# Mutating a minibinder against CobU

The target is the bifunctional adenosylcobalamin biosynthesis protein CobU.

Target sequence: MGRLVVVTGGARSGKSSFAEKLAKDCNCDVVYIATSIPFDDEMRARIKKHVDQRPSYWKTIEVYKDMDKHLANEKSEHVAFLLDCITIMITNLMLDTPLDWDKASNEEIDGVEAGIKMEMEKLLKAIKDKGTTFILVTNEIGMGIVPENRLSRIFRDIAGRINQMLAKAADEVYLCVSGIPVKIK

Starting binder sequence: MTLKEAQEKFYEVAKEGDSELSKKLAKVTKEGPREGLALFQHLAFKLDILVEVGDDKPELRPAKKTRENFKKLEKVAKELEKAIKEEEKKNQ

Co-folded model of the target and the binder:
Amino acid sequence: MGRLVVVTGGARSGKSSFAEKLAKDCNCDVVYIATSIPFDDEMRARIKKHVDQRPSYWKTIEVYKDMDKHLANEKSEHVAFLLDCITIMITNLMLDTPLDWDKASNEEIDGVEAGIKMEMEKLLKAIKDKGTTFILVTNEIGMGIVPENRLSRIFRDIAGRINQMLAKAADEVYLCVSGIPVKIK
Amino acid sequence: MTLKEAQEKFYEVAKEGDSELSKKLAKVTKEGPREGLALFQHLAFKLDILVEVGDDKPELRPAKKTRENFKKLEKVAKELEKAIKEEEKKNQ
Repeated sequence: MGRLVVVTGGARSGKSSFAEKLAKDCNCDVVYIATSIPFDDEMRARIKKHVDQRPSYWKTIEVYKDMDKHLANEKSEHVAFLLDCITIMITNLMLDTPLDWDKASNEEIDGVEAGIKMEMEKLLKAIKDKGTTFILVTNEIGMGIVPENRLSRIFRDIAGRINQMLAKAADEVYLCVSGIPVKIK
Repeated sequence: MTLKEAQEKFYEVAKEGDSELSKKLAKVTKEGPREGLALFQHLAFKLDILVEVGDDKPELRPAKKTRENFKKLEKVAKELEKAIKEEEKKNQ
């Protein structure tokens, strides 16, 4: 039976470690969905080393859009999914749109958000259709220091609304604070 | 500083980066200063978010050299932005 878990928290909260523990505790194969794109070759090498150190029954895919198609291609039963993280996924989706964010109209911003919501809705439907354990890692952006520029403020607002959407759909929600997971749903 | 001089200065700092993103930034800046500045603002934002979330996962933190290159870019980006605004003012 399916189980959707959202794990959130601020910077240095232990959220990724807790989410990985949840995935390991499922005692099944794990598909790790990495939404980041390596920024440089040193980062790429560190990611590869980390992937090579994971248990052999973990598979890593690097993707941030068309999640429904990628999940449909995964045929294994008794597999848990760990997506880390929604925040970076939103960042990548926003930057796929070539806007001048300082001059962007409310209509243009609403259009970008609608596209991100559509991608999240497709993800949530694919999760439901899989019927397996799915762990999503996201961030409490409003708990951190946010740059004052307009792009960062738009991002913070979109990320907050997406987090609400995901938490509403989730079976369980954990807030990690200073390394301690607190179940809030 | 003229727009051409600010554009070239920004381009040279972007070229110092080793990443695919720094190479793209240099290429776009060579094609146009406004486009280069816009791409830099997007990449700097992406870098800031990645640094914030990457502190939980050391493997996701960009290289120190990349972060330092973007700090240099930030300084010359302010000069480029100023030069663009001055050029627009002349055309009014």

Every structure and every change in binding described here comes from computation, and none has been measured.

## Around target F39 and H50

The binder bearing K46Y+E59K is predicted to stick to the target about as well as the starting design, which remains the incumbent. On binder helix 3, K46 lies against target F39, T91 and L95 and hydrogen-bonds to target N92. Tyrosine keeps that packing but trades the N92 bond for one to the backbone of target I37.

In the following binder loop, E59 rests on target R46, I47 and H50. Lysine gives up the I47 contact and a hydrogen bond to H50, and brings its positive charge near target R54. The mutations may offset each other, or each may matter little.

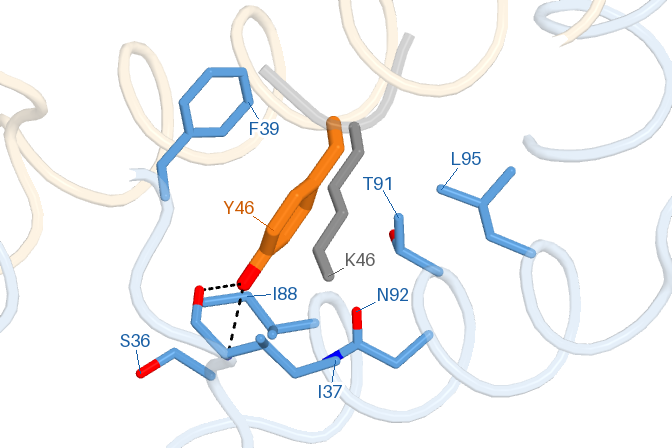
K46Y beside target I37, F39, N92 and L95, with the old side chain in gray, the new one in orange and target residues in blue. Here and below, any dashes link polar atoms that lie close in one sampled model; some don't hold up in repeat predictions, and the text doesn't count them.

Consider L47D. Relative to the incumbent, the predicted affinity of this design is lowered, so it is set aside. Binder L47, on helix 3, touches target F39, and aspartate still does. The likely cost is chemical: a carboxylate against a phenyl ring sheds water without finding a polar partner, whereas leucine suits that nonpolar surface.

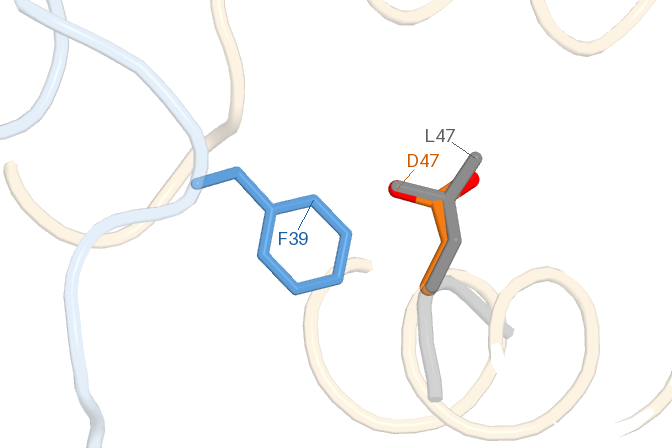
L47D beside target F39.

One would expect the L21F+Q41M variant to bind about as tightly as the incumbent, and neither mutation is kept. Position 21, on binder helix 2, meets target F39 as either leucine or phenylalanine. Position 41, on binder helix 3, only grazes target L151 as either glutamine or methionine. Neither replacement finds a new partner.

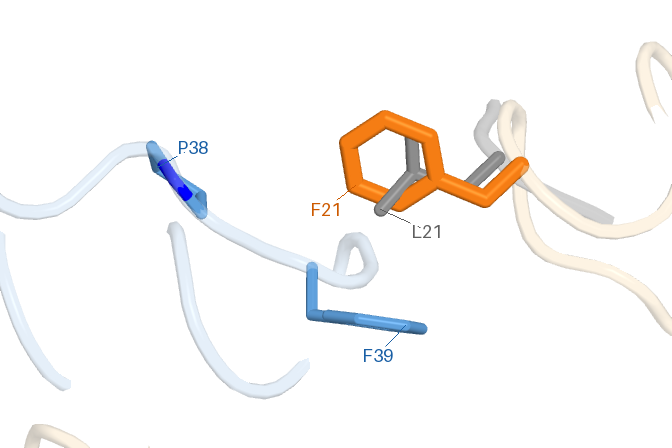
L21F beside target P38 and F39.

## Helix 3 and the target's R12 loop

Judged against the incumbent, K46R+D55K confers improved predicted binding, and this design becomes the incumbent. Both positions are on binder helix 3. Arginine at 46 stays against target F39 and L95 but lacks lysine's contact with target T91 and its hydrogen bond to N92. Lysine at 55 stays against target A11 and R12 but loses aspartate's salt bridge and backbone hydrogen bond to R12. Nearby, binder K57 now packs against target D84.

These changes are mostly losses and do not explain the improvement. Because the mutations arrive together, neither can take the credit alone.

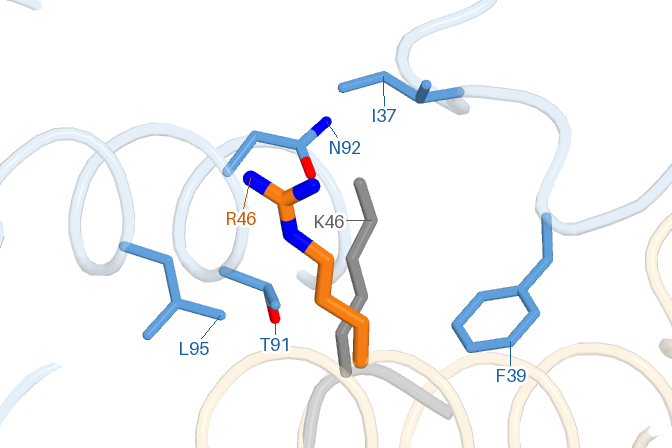
K46R among target F39, T91, N92 and L95.

Should D56Q be adopted, the target is predicted to be held more weakly, so aspartate stays. Binder D56, at the end of helix 3, hydrogen-bonds to the backbone of target R12 and S13 and forms a salt bridge with target K15. Glutamine instead lies against target G10 and A11 and bonds to the backbone of target E140, while its neighbors on the binder lose contacts. Backbone amides beside a lysine make a classic site for an anion, which a neutral amide probably fills poorly.

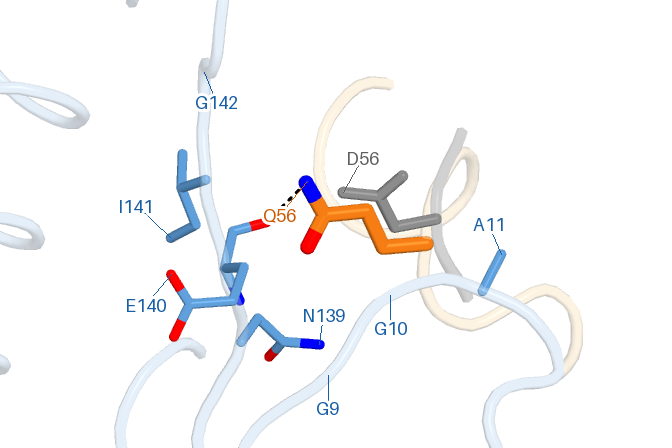
D56Q near target G10, A11 and E140, with the old binder laid onto the new pose.

## The target loops at D100 and F39

Taken on its own, A38V appears to favor binding in the prediction, and it joins K46R+D55K in the incumbent. Binder A38, on helix 3, has no lasting contact with the target, whereas valine reaches target D100. One turn along, binder H42 gains a hydrogen bond to the backbone of target L99. A closer fit against this loop plausibly outweighs what is lost, including the salt bridge from binder E20 to target R44.

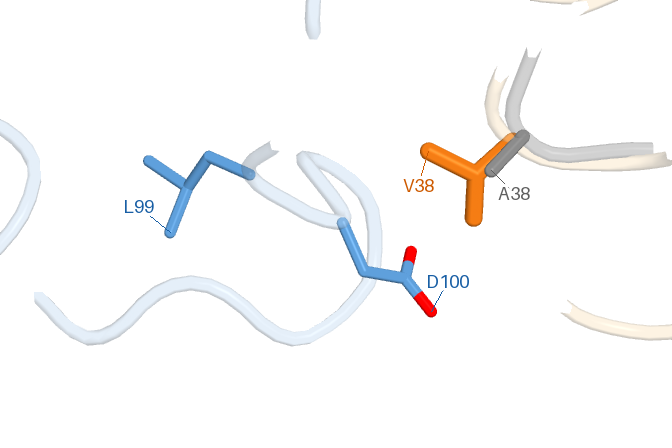
A38V beside target L99 and D100.

The binder bearing L21N is predicted to stick to the target better than the incumbent, and it takes over. Like leucine, asparagine at 21 touches target F39, but it also hydrogen-bonds to that residue's backbone. Around it, binder L43 comes against F39 and binder R46 forms a hydrogen bond to target N92. Since phenylalanine at 21, alongside Q41M, brings no gain, a polar group that can meet the backbone seems more useful here than nonpolar bulk.

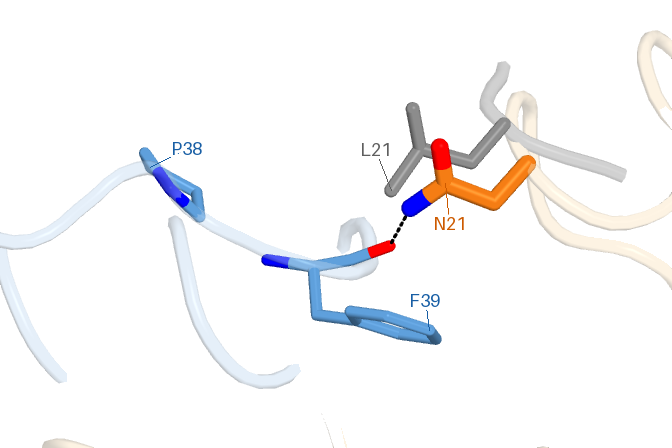
L21N beside target P38 and F39.

## The patches at target W101 and H50

Consider H42F. Its computed affinity falls below the incumbent's, and histidine is retained. Binder H42, on helix 3, nestles against target L95, P98 and W101, with hydrogen bonds to W101 and the backbone of target L99. Phenylalanine keeps only the L95 contact, and binder R46 shifts its hydrogen bond from target N92 to the backbone of target I37. The larger ring, which lacks polar atoms, seems to fit this loop poorly.

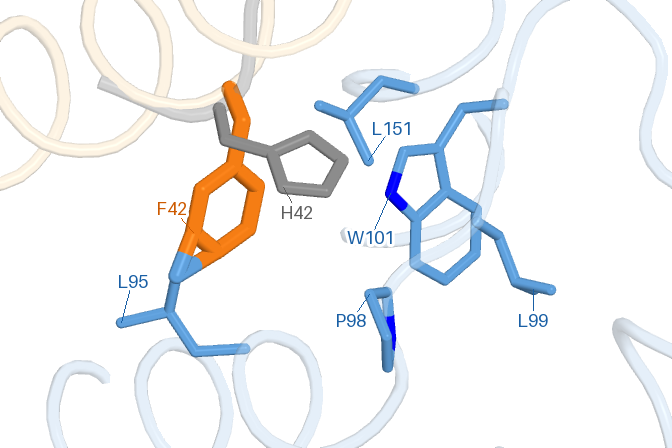
H42F among target L95, P98, L99 and W101.

One would expect the E59Y variant to bind about as tightly as the incumbent, which stays in place. From the binder loop, tyrosine covers target R46, I47 and H50 as glutamate does, but hydrogen-bonds to target Y32 instead of H50. Binder K57 loses both its salt bridge to target E20 and its unfavorable closeness to target R54. These look like roughly even exchanges.

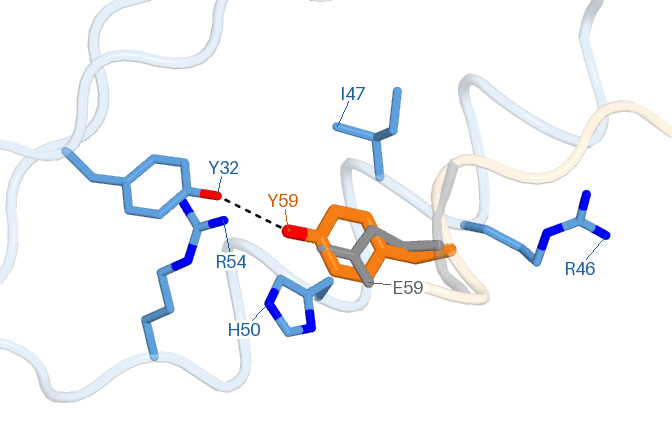
E59Y among target Y32, R46, I47 and H50.

Judged against the incumbent, H42I confers no clear change in predicted binding and is not carried forward. Isoleucine lacks histidine's hydrogen bonds and its contact with target P98, yet still rests on target L95 and W101. Those hydrogen bonds therefore seem dispensable, and their loss alone cannot explain H42F. Unlike phenylalanine, isoleucine preserves the W101 packing and the bond from binder R46 to target N92, and either could account for the difference.

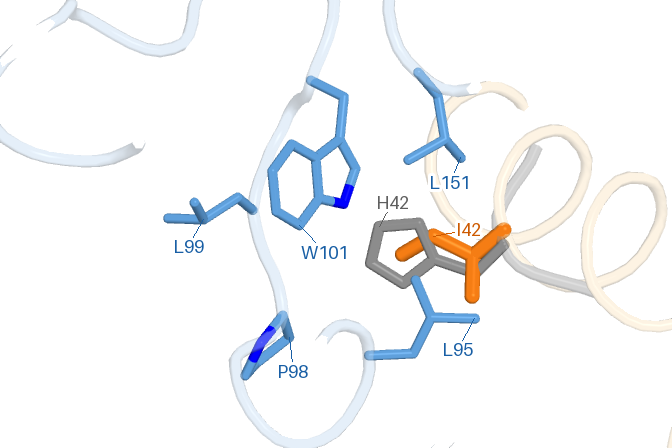
H42I among target L95, P98, L99 and W101.

## Helix 3 across target N92 and M43

Should R34K+R46I be adopted, the binder is expected to hold the target more weakly, so the incumbent stands. Both positions lie on binder helix 3. Lysine at 34 loses arginine's salt bridge to target D100 while remaining near the positive charge of target K103. Isoleucine at 46 maintains the packing against target F39 and L95 but cannot hydrogen-bond to target N92. Each mutation removes a polar interaction, and this design alone cannot say which matters.

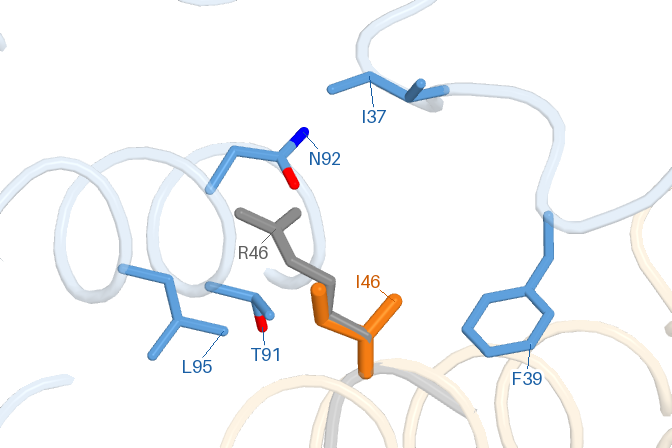
R46I among target F39, T91, N92 and L95.

Taken on its own, L50W appears to disfavor binding in the model, and it is dropped. Binder L50, on helix 3, sits against target F39 and M43. Tryptophan keeps M43, spreads onto target S36, I37, I88 and T91, and hydrogen-bonds to the I37 backbone. However, both it and binder L43 lose contact with target F39, and binder R46 loses its bond to target N92. The bulky ring probably disturbs an arrangement worth more than the added surface.

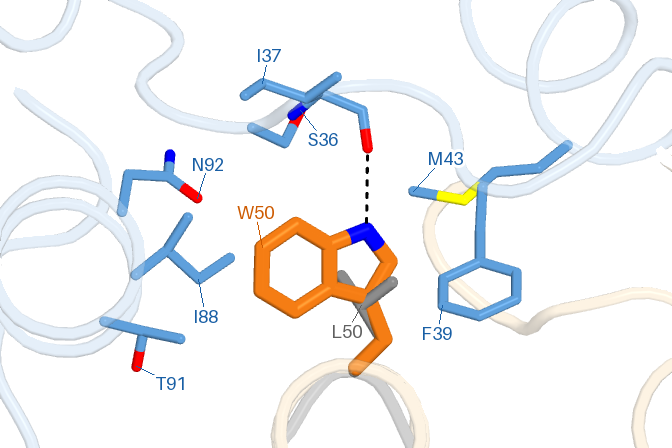
L50W among target S36, I37, F39, M43, I88 and T91.

The binder bearing L50P is predicted to stick less well than the incumbent, so leucine remains. Proline leaves target F39 and M43 and merely brushes target I88, and the bond from binder R46 to target N92 disappears again. Proline also lacks the backbone NH that a helix relies on, so it may distort helix 3. Together with L50W, this suggests that the site needs a medium-sized nonpolar residue that is comfortable in a helix.

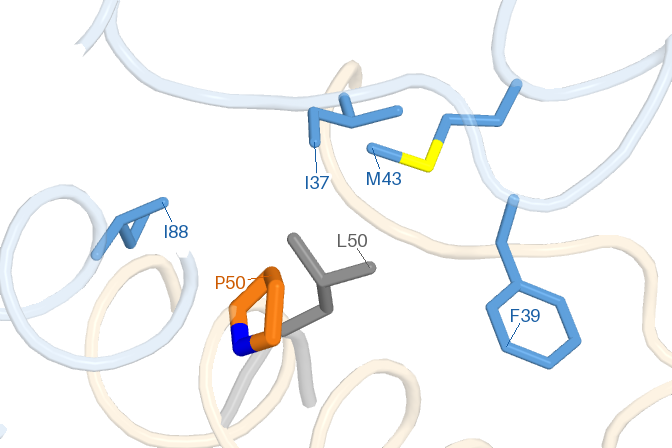
L50P among target I37, F39, M43 and I88.

## The edges at target A11 and D100

Consider E52S. Relative to the incumbent, modelled affinity is neither clearly raised nor lowered, and the mutation is not kept. Binder E52, on helix 3, only skims target A11 and I145, and serine only skims A11. Shortening the side chain and removing its charge probably costs little because glutamate is hardly engaged.

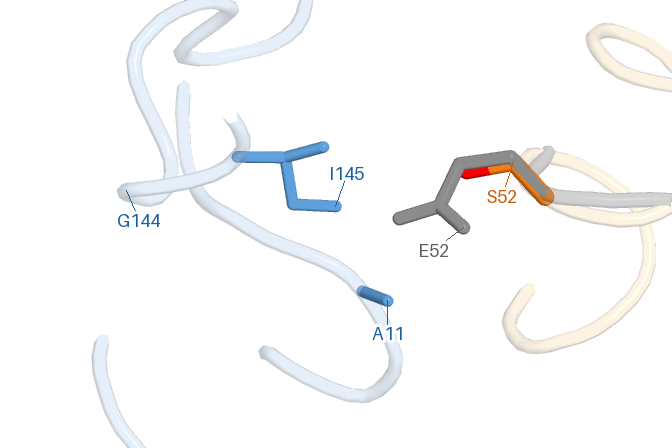
E52S near target A11, G144 and I145.

One would expect R34K alone to bind about as tightly as the incumbent, which keeps its arginine. Lysine makes no persistent contact with the target, so the attraction to target D100 and the repulsion from target K103 vanish together. This points to R46I as the likely cause of the weaker prediction for R34K+R46I, perhaps through the lost bond to target N92. Some doubt remains, because binder K34 stays near target K103 in that double mutant.

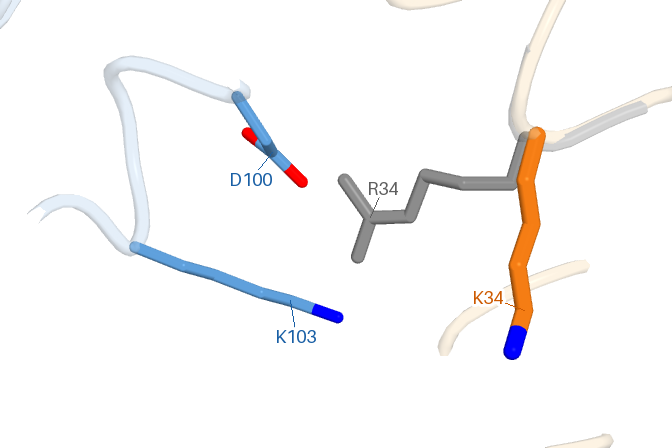
R34K near target D100 and K103.

Judged against the incumbent, E52Y leaves predicted binding about the same and is not adopted. Where glutamate scarcely reaches the target, tyrosine lies against target A11, N139 and I141 and hydrogen-bonds to the A11 backbone. Binder K57 meanwhile loses its salt bridge to target E20. That loss may offset the gains, though the contacts do not settle why the fuller fit earns nothing.

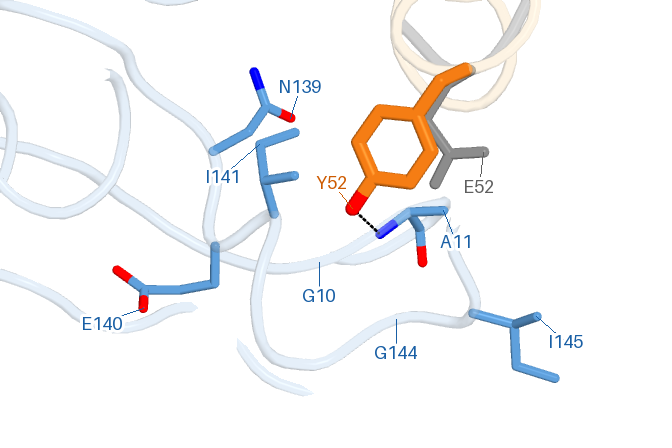
E52Y among target A11, N139, I141 and I145.

## The whole interface

The best design carries L21N+A38V+K46R+D55K. It is predicted to bind far better than the starting design, and its interface is modelled with confidence.

Final binder sequence: MTLKEAQEKFYEVAKEGDSENSKKLAKVTKEGPREGLVLFQHLAFRLDILVEVGKDKPELRPAKKTRENFKKLEKVAKELEKAIKEEEKKNQ

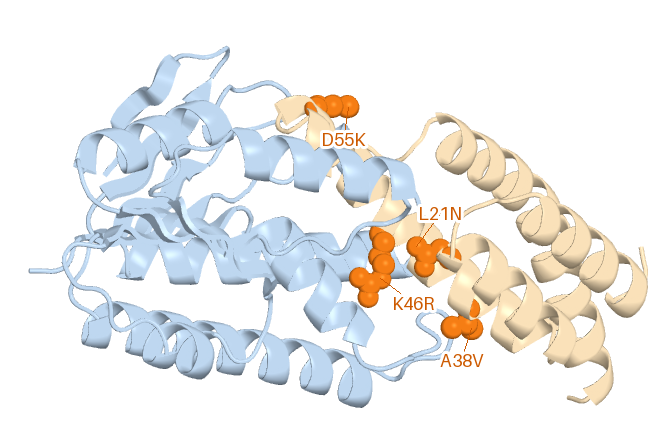
The whole final complex, with the target in pale blue, the binder in pale orange and the side chains that differ from the start as orange spheres.

The predictions favor a binder that surrounds target F39 with well-fitted nonpolar side chains, here binder L43, L47, L50 and F70. Polar groups suit the rim of this patch: binder N21 reaches the F39 backbone, and binder R46 combines packing with a hydrogen bond to target N92. That bond is missing from several designs with weaker predicted binding, although K46R+D55K improves without it. Binder F45, I49 and V53 extend the nonpolar face toward target L151, F155 and I88, but their importance is untested.

At the target's D100 and W101 loop, the predictions favor valine over alanine at binder position 38, and a residue at 42 that stays against W101, whether histidine or isoleucine. At the target's R12 loop, they favor aspartate at binder position 56, paired with the backbone and target K15. Binder K55 is supported only in company with K46R. Binder positions 34, 52 and 59 tolerate the replacements tried, without benefit.

The predictions argue against a carboxylate at binder position 47, tryptophan or proline at 50, phenylalanine at 42, a neutral amide at 56 and probably isoleucine at 46. Preserving the fit around target F39 appears to count for more than reaching extra surface with a larger side chain.